Redesigning a nanobody against a PadR family regulator

The target is a PadR family transcriptional regulator from Thermoprotei.

Target sequence: MSDTKALERLRKKLTIENLWLYIIKIMMDEAKPLKAYDLKVKLRERFEINPPAVTVYTVIYRMNREGLLVKRVVKEETFYEPTNKGIEAFKQGVLFIEETLAKLKI

Starting nanobody, numbered sequentially like the target: EVQLVESGGGLVQAGGSLRLSCAASGSISPKLYMGWYRQAPGKQRVVVASISDKGFALYSNSVKGRFTISRDNAKNTVYLQMNSLKPEDTAVYYCWLFSSEGGDYWGQGTQVTVSS

This is the structural model for those sequences.
Amino acid sequence: MSDTKALERLRKKLTIENLWLYIIKIMMDEAKPLKAYDLKVKLRERFEINPPAVTVYTVIYRMNREGLLVKRVVKEETFYEPTNKGIEAFKQGVLFIEETLAKLKI
Amino acid sequence: EVQLVESGGGLVQAGGSLRLSCAASGSISPKLYMGWYRQAPGKQRVVVASISDKGFALYSNSVKGRFTISRDNAKNTVYLQMNSLKPEDTAVYYCWLFSSEGGDYWGQGTQVTVSS
Repeated sequence: MSDTKALERLRKKLTIENLWLYIIKIMMDEAKPLKAYDLKVKLRERFEINPPAVTVYTVIYRMNREGLLVKRVVKEETFYEPTNKGIEAFKQGVLFIEETLAKLKI
Repeated sequence: EVQLVESGGGLVQAGGSLRLSCAASGSISPKLYMGWYRQAPGKQRVVVASISDKGFALYSNSVKGRFTISRDNAKNTVYLQMNSLKPEDTAVYYCWLFSSEGGDYWGQGTQVTVSS
């Protein structure tokens, strides 16, 4: 059974179009720095979100430019960790979702 | 090049507290993360908590609210305050360090035993 176009759009807005939320959550829960590929795997394992690798790299690049995460190069490998700004943005995003859901409940 | 010296393990009654410490020795590279893993008998070594060089602490769900990690960058030392200990916290606790020059470094481990 397929979703309506409106519901499909909502699902995309809450997942792939805001992948940064899930990336920050993964980095917080894993308690260590992660590579981009680790993030892709965890997105699938934890959230059933399976974006192409290029999408994950694009989102990480944008998050870095916005100051939500930083990269660290270690022995020719790139690792990512969240910033204070990234964690605060995540908390505010979750609060916004909670408030929105409360307003929509019947 | 980096050596980790752990202390503070032991036997404690359930509901009690212990404080682990781990001093990192050796030169030079920034210690990006320090933290603790634990390994219960017959189980895999799992992360307990970590703290970044900037003071960001992260905790596994099983210890949130009971354990507190801190570090003293001047002394290159990480601490784990363990409160409200439970028998399931019984494990060998390993100090862990992730350096800017790469790789994980591990301490020798300290036994924590929580009796009911």

All structures and binding effects described here are computed predictions, and none has been measured.

1. Would changing the binder's D to Q at position 53 and S to E at position 100 likely compromise its hold on the target? Yes, the predicted hold weakens, so the starting sequence remains the working design. Binder D53 in CDR2 forms a salt bridge with target R72, while S100 in CDR3 grazes target V74. The candidate has no reliable modelled position on the target. Neutral glutamine cannot keep the salt bridge, which may contribute, but neither change is tested alone.

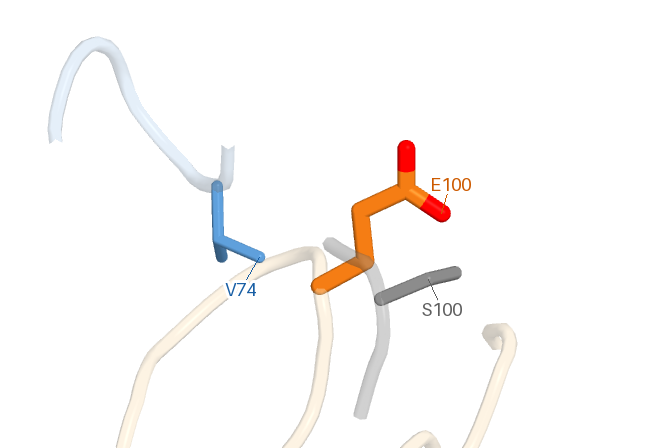
S to E at binder position 100 near target V74, with the old side chain gray, the new one orange and the target blue. The close-ups each come from a single predicted structure, whose polar contacts are dashed; the description keeps to bonds found in a majority of the models.

2. Hypothetically, would Y to D at position 33 and S to I at position 99 make this binder worse at binding or better? Worse, in the prediction, and both changes are dropped. Binder Y33 in CDR1 rests against target P33 and E81 and hydrogen bonds to E81, whereas S99 only brushes target V74. The new contacts are uncertain, but aspartate removes the ring and could repel E81, a plausible source of trouble.

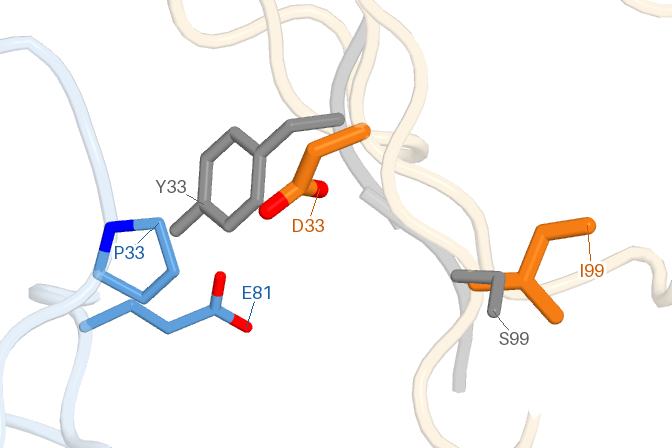
Y to D at position 33 and S to I at position 99, overlaid on the earlier pose with target P33 and E81.

3. Does Y to W at position 33 reduce the binder's affinity? No, predicted affinity increases, and this becomes the working design. Tryptophan keeps the packing against target P33 and E81 and the hydrogen bond to E81, and also reaches target R72, V74 and F79. Binder L32 settles against V74 too. The larger ring system seems to cover more of this partly hydrophobic patch while still offering a hydrogen bond donor.

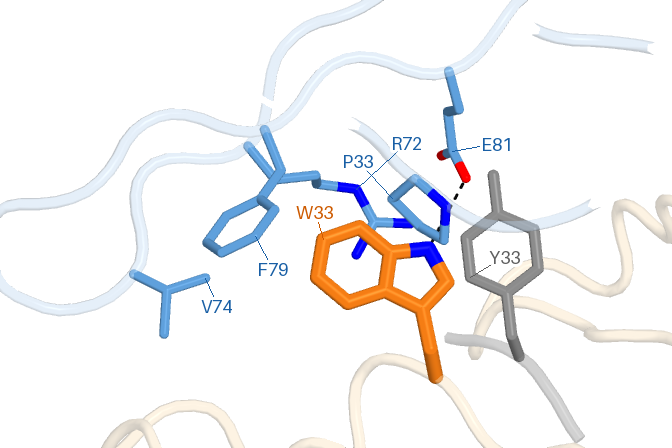
Y to W at position 33, with target P33, R72, V74, F79 and E81.

4. Would F to H at position 56 and G to Y at position 102 likely loosen the binder's hold? Yes, the modelled hold is far weaker, and neither change stays. Binder F56 in CDR2 lies against target P82, T83 and N84, and G102 in CDR3 skims target V74 and K75. The candidate cannot be placed with confidence, so a more polar ring at 56 and added bulk at 102 both remain possible causes.

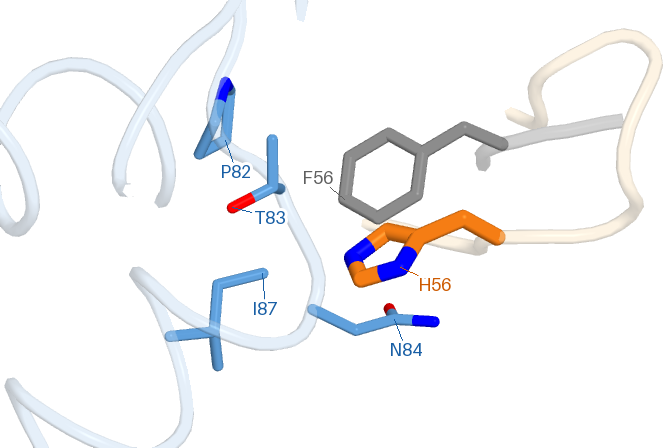
F to H at position 56, with target P82, T83, N84 and I87.

5. Would S to N at position 52 make the nanobody a worse binder or a better one? Neither, according to the prediction, so serine stays. Both small polar side chains make only glancing contact with target R72 and E81. Binder L32 loses its packing against target V74, apparently at little cost.

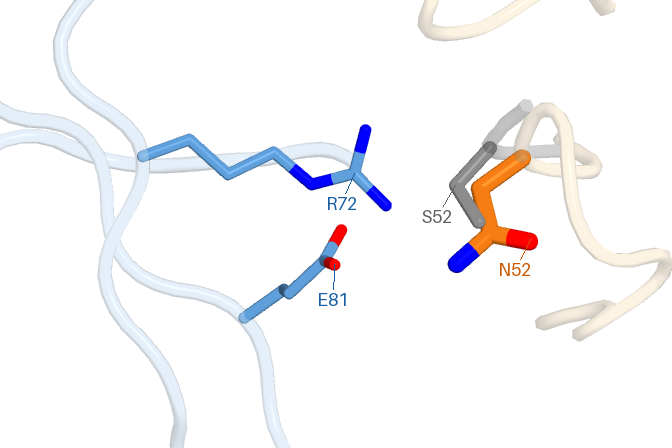
S to N at position 52, with target R72 and E81.

6. Do F to V at position 56 and E to V at position 101 reduce the binder's affinity? No, computed affinity rises, and both join the working design. Where F56 presses on target P82, T83 and N84, valine only grazes these and I87. Binder position 101 brushes target K75 either way. Binder L32 now rests on target R72 instead of V74, binder W33 loses its packing with R72, and binder D53 sits near the like charge of target E81. These contacts do not explain the gain, and neither change can be credited alone.

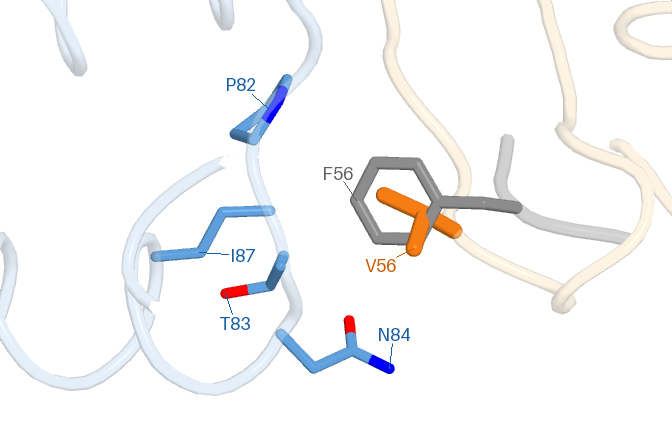
F to V at position 56, with target P82, T83, N84 and I87.

7. Would G to D at position 102 likely compromise the binder's hold? Yes, it is predicted to weaken, and the working design keeps glycine. Either residue makes only slight contact with target K75, and the aspartate forms no salt bridge despite that nearby positive charge. The contacts leave the loss unexplained.

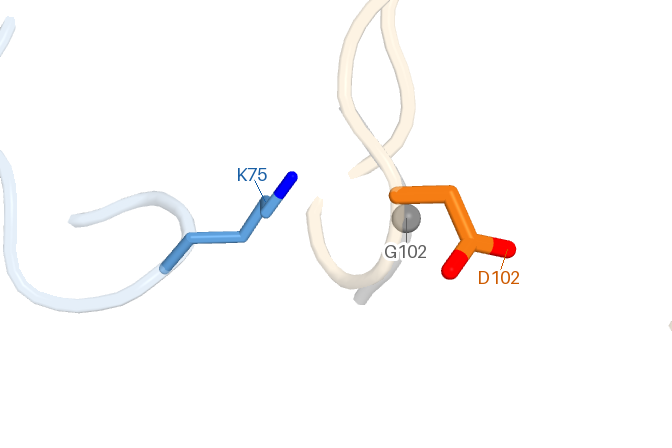
G to D at position 102, with target K75.

8. Would the binder fare worse or better with S to F at position 50, K to E at position 54, S to F at position 100 and V to D at position 101? Predicted binding is far worse, and all are discarded. Binder S50 hydrogen bonds to the backbone of target A31. The other contacts are light: K54 with target R72, S100 with target V73, V74 and K75, and V101 with K75. No dependable pose emerges for the candidate. Phenylalanine cannot make serine's side-chain hydrogen bond and may crowd A31, though any of the changes could contribute.

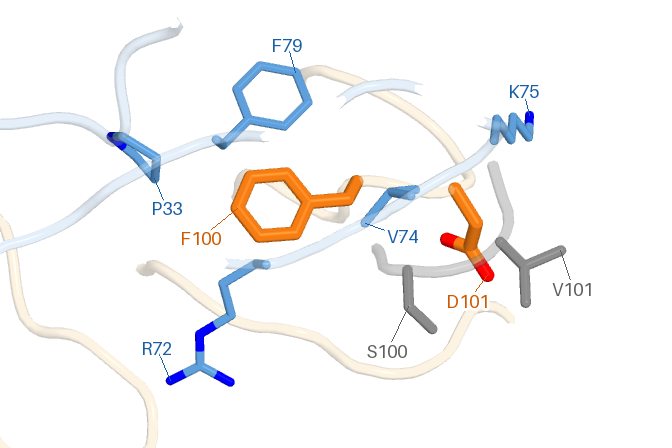
S to F at position 100 and V to D at position 101, with target P33, R72, V74, K75 and F79.

9. Does F to V at position 98 lower the binder's affinity? No, modelled affinity improves, and valine enters the working design. Binder F98 in CDR3 lies against target P33, V74 and F79, while valine keeps only V74. However, binder W33 now presses on target R72 and V74 as binder L32 lets go of R72, and the backbone of binder S100 hydrogen bonds to that of target K75. A smaller side chain may give its neighbors room to settle against the target.

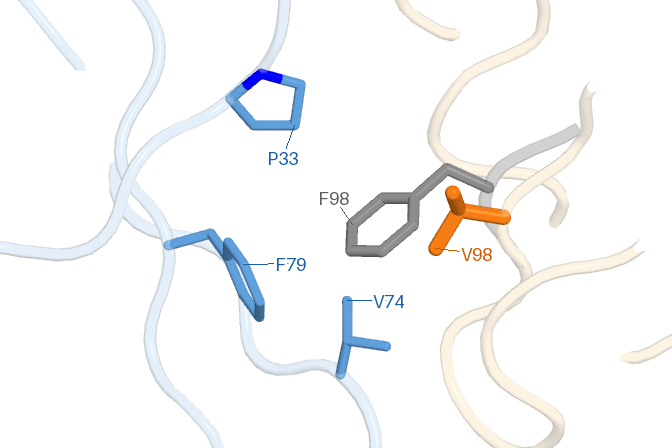
F to V at position 98, with target P33, V74 and F79.

10. Would V to K at position 101 likely weaken the binder's hold? Unlikely; the predicted hold stays about the same, and valine is retained. Both residues just skim target K75. Two lysines might repel each other, but the contact is presumably too loose for that to matter.

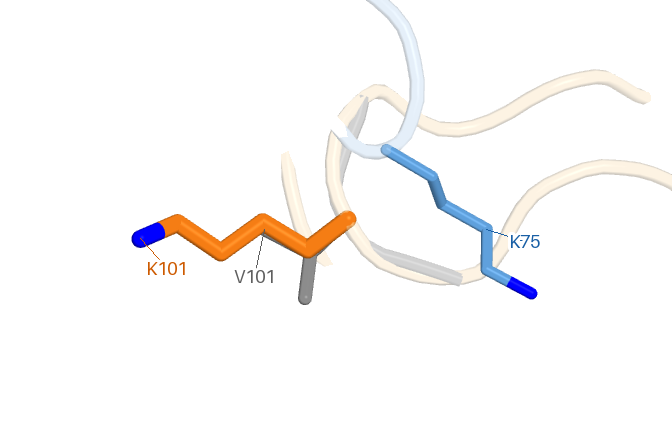
V to K at position 101, with target K75.

11. Hypothetically, would Y to W at position 59 and S to Y at position 100 make this binder worse or better? Much worse in computed binding, so the working design stands. Binder Y59 brushes target M28, D29 and A31, while tryptophan finds no lasting contact. Binder Y100 trades the backbone hydrogen bond with target K75 for packing against target P33, V74 and F79, and the nanobody shifts. Its L58, W96 and V101 gain packing with target I87, K32 and K75 respectively, but its W33 comes away from target R72 and V74. Tyrosine may compete with W33 for the same patch, although the change at 59 could also matter.

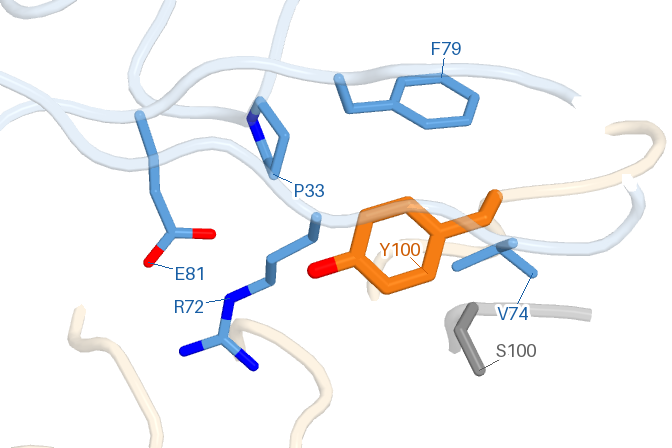
S to Y at position 100, with the old binder overlaid on the new pose beside target P33, R72, V74, F79 and E81.

12. Does Y to H at position 59 reduce the binder's affinity? No, predicted affinity seems steady, and tyrosine remains. Histidine keeps the faint contacts with target M28 and A31 and loses the one with D29, suggesting that this last touch contributes little.

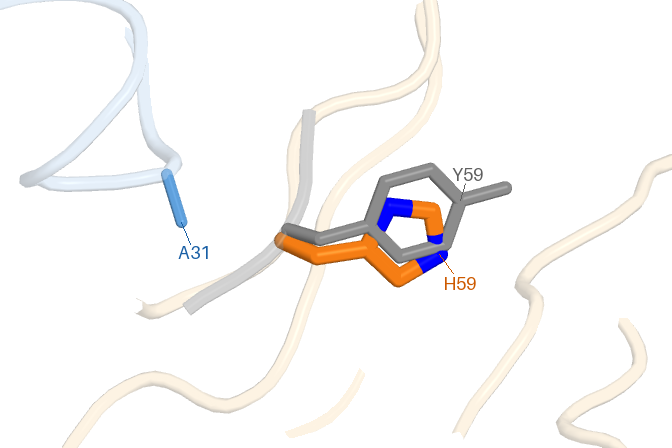
Y to H at position 59, with target A31.

13. Would G to D at position 102 likely compromise the hold of the current working design? Unlikely; the expected hold is about the same, and the change is not adopted. Again, both residues only graze target K75. The same change is unfavorable in candidate 7, where the binder has F98 instead of V98, so its effect may depend on the rest of CDR3.

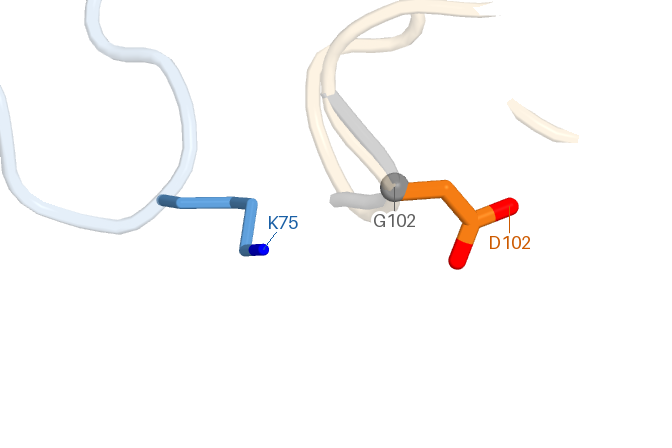
G to D at position 102, beside target K75.

14. Would S to F at position 99 make the nanobody bind worse or better? Far worse, by prediction, so serine stays. Both residues make only marginal contact with target V74, which does not account for the drop. A bulky side chain might disturb the shape of CDR3, an inference that also fits the isoleucine in candidate 2.

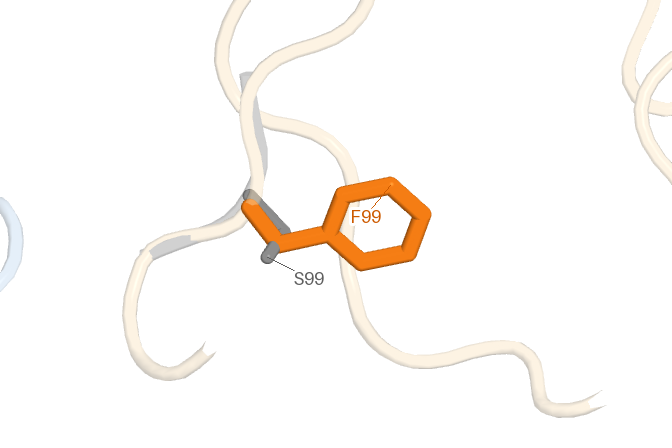
S to F at position 99, with no target residue close enough to draw.

15. Do V to Q at position 56 and L to Q at position 58 reduce the binder's affinity? Yes, computed affinity falls sharply, and neither is kept. Binder V56 lightly touches target P82, N84 and I87, while L58 nestles against target M28, A31 and P82. The candidate's placement is uncertain. Polar glutamine probably suits leucine's nonpolar patch poorly, but its effect there cannot be separated from the change at 56.

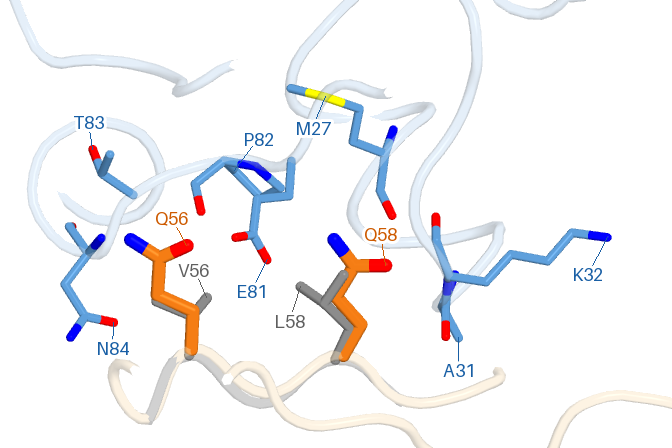
V to Q at position 56 and L to Q at position 58, overlaid on the earlier pose with target M27, A31, K32, E81, P82, T83 and N84.

16. Would P to D at position 30, K to S at position 31, Y to H at position 59 and G to D at position 102 likely loosen the binder's hold? Unlikely; the predicted hold tightens, and all are carried forward. Binder positions 30 and 31 in CDR1 have no persistent target contact before or after. H59 brushes target M28 and A31 but no longer D29, and position 102 still skims target K75. The changes at 59 and 102 are each neutral alone on this working design, which points to the CDR1 pair or a combined effect. Loop shape or the more negative charge could matter, but the contacts offer no explanation.

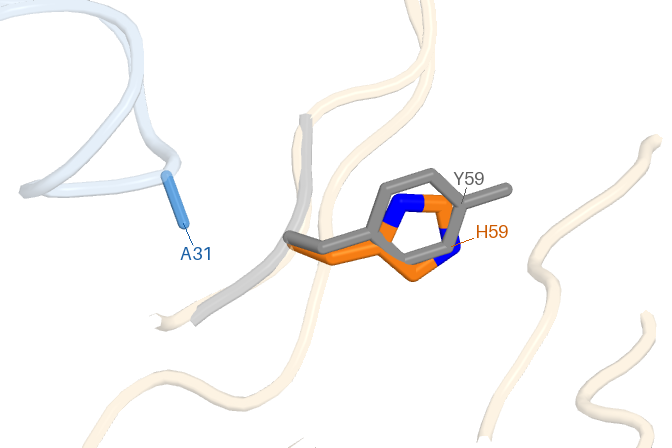
Y to H at position 59, beside target A31.

Candidate 16 is the best design overall, with a confidently modelled interface and far better predicted binding than the start.

Final sequence: EVQLVESGGGLVQAGGSLRLSCAASGSISDSLWMGWYRQAPGKQRVVVASISDKGVALHSNSVKGRFTISRDNAKNTVYLQMNSLKPEDTAVYYCWLVSSVDGDYWGQGTQVTVSS

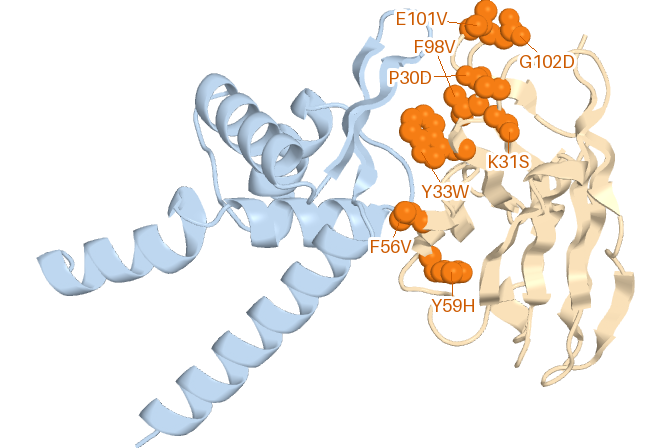
The final complex, with the target pale blue, the binder pale orange and side chains that differ from the start as orange spheres.

For this target, the predictions favor tryptophan at binder position 33, covering target P33, R72, V74 and F79 and hydrogen bonding to E81. Around it they favor nonpolar packing: a compact valine at 98 against target V74, leucine at 58 against target M28, A31 and P82, and the unvaried V47 and W96 against target A31 and P33 respectively. Position 56 does not need an aromatic ring.

The favored design also has small or charged side chains at its polar contacts. Binder S50 hydrogen bonds to the backbone of target A31, binder S100 pairs backbone to backbone with target K75, and binder D53 and K64 form salt bridges with target R72 and D29 respectively.

The predictions disfavor phenylalanine at 98 and especially at 99. With less certainty, because the changes come in groups, they also argue against large rings at 50 or 100, an acid at 33, a polar residue at 58 and losing the charge at 53.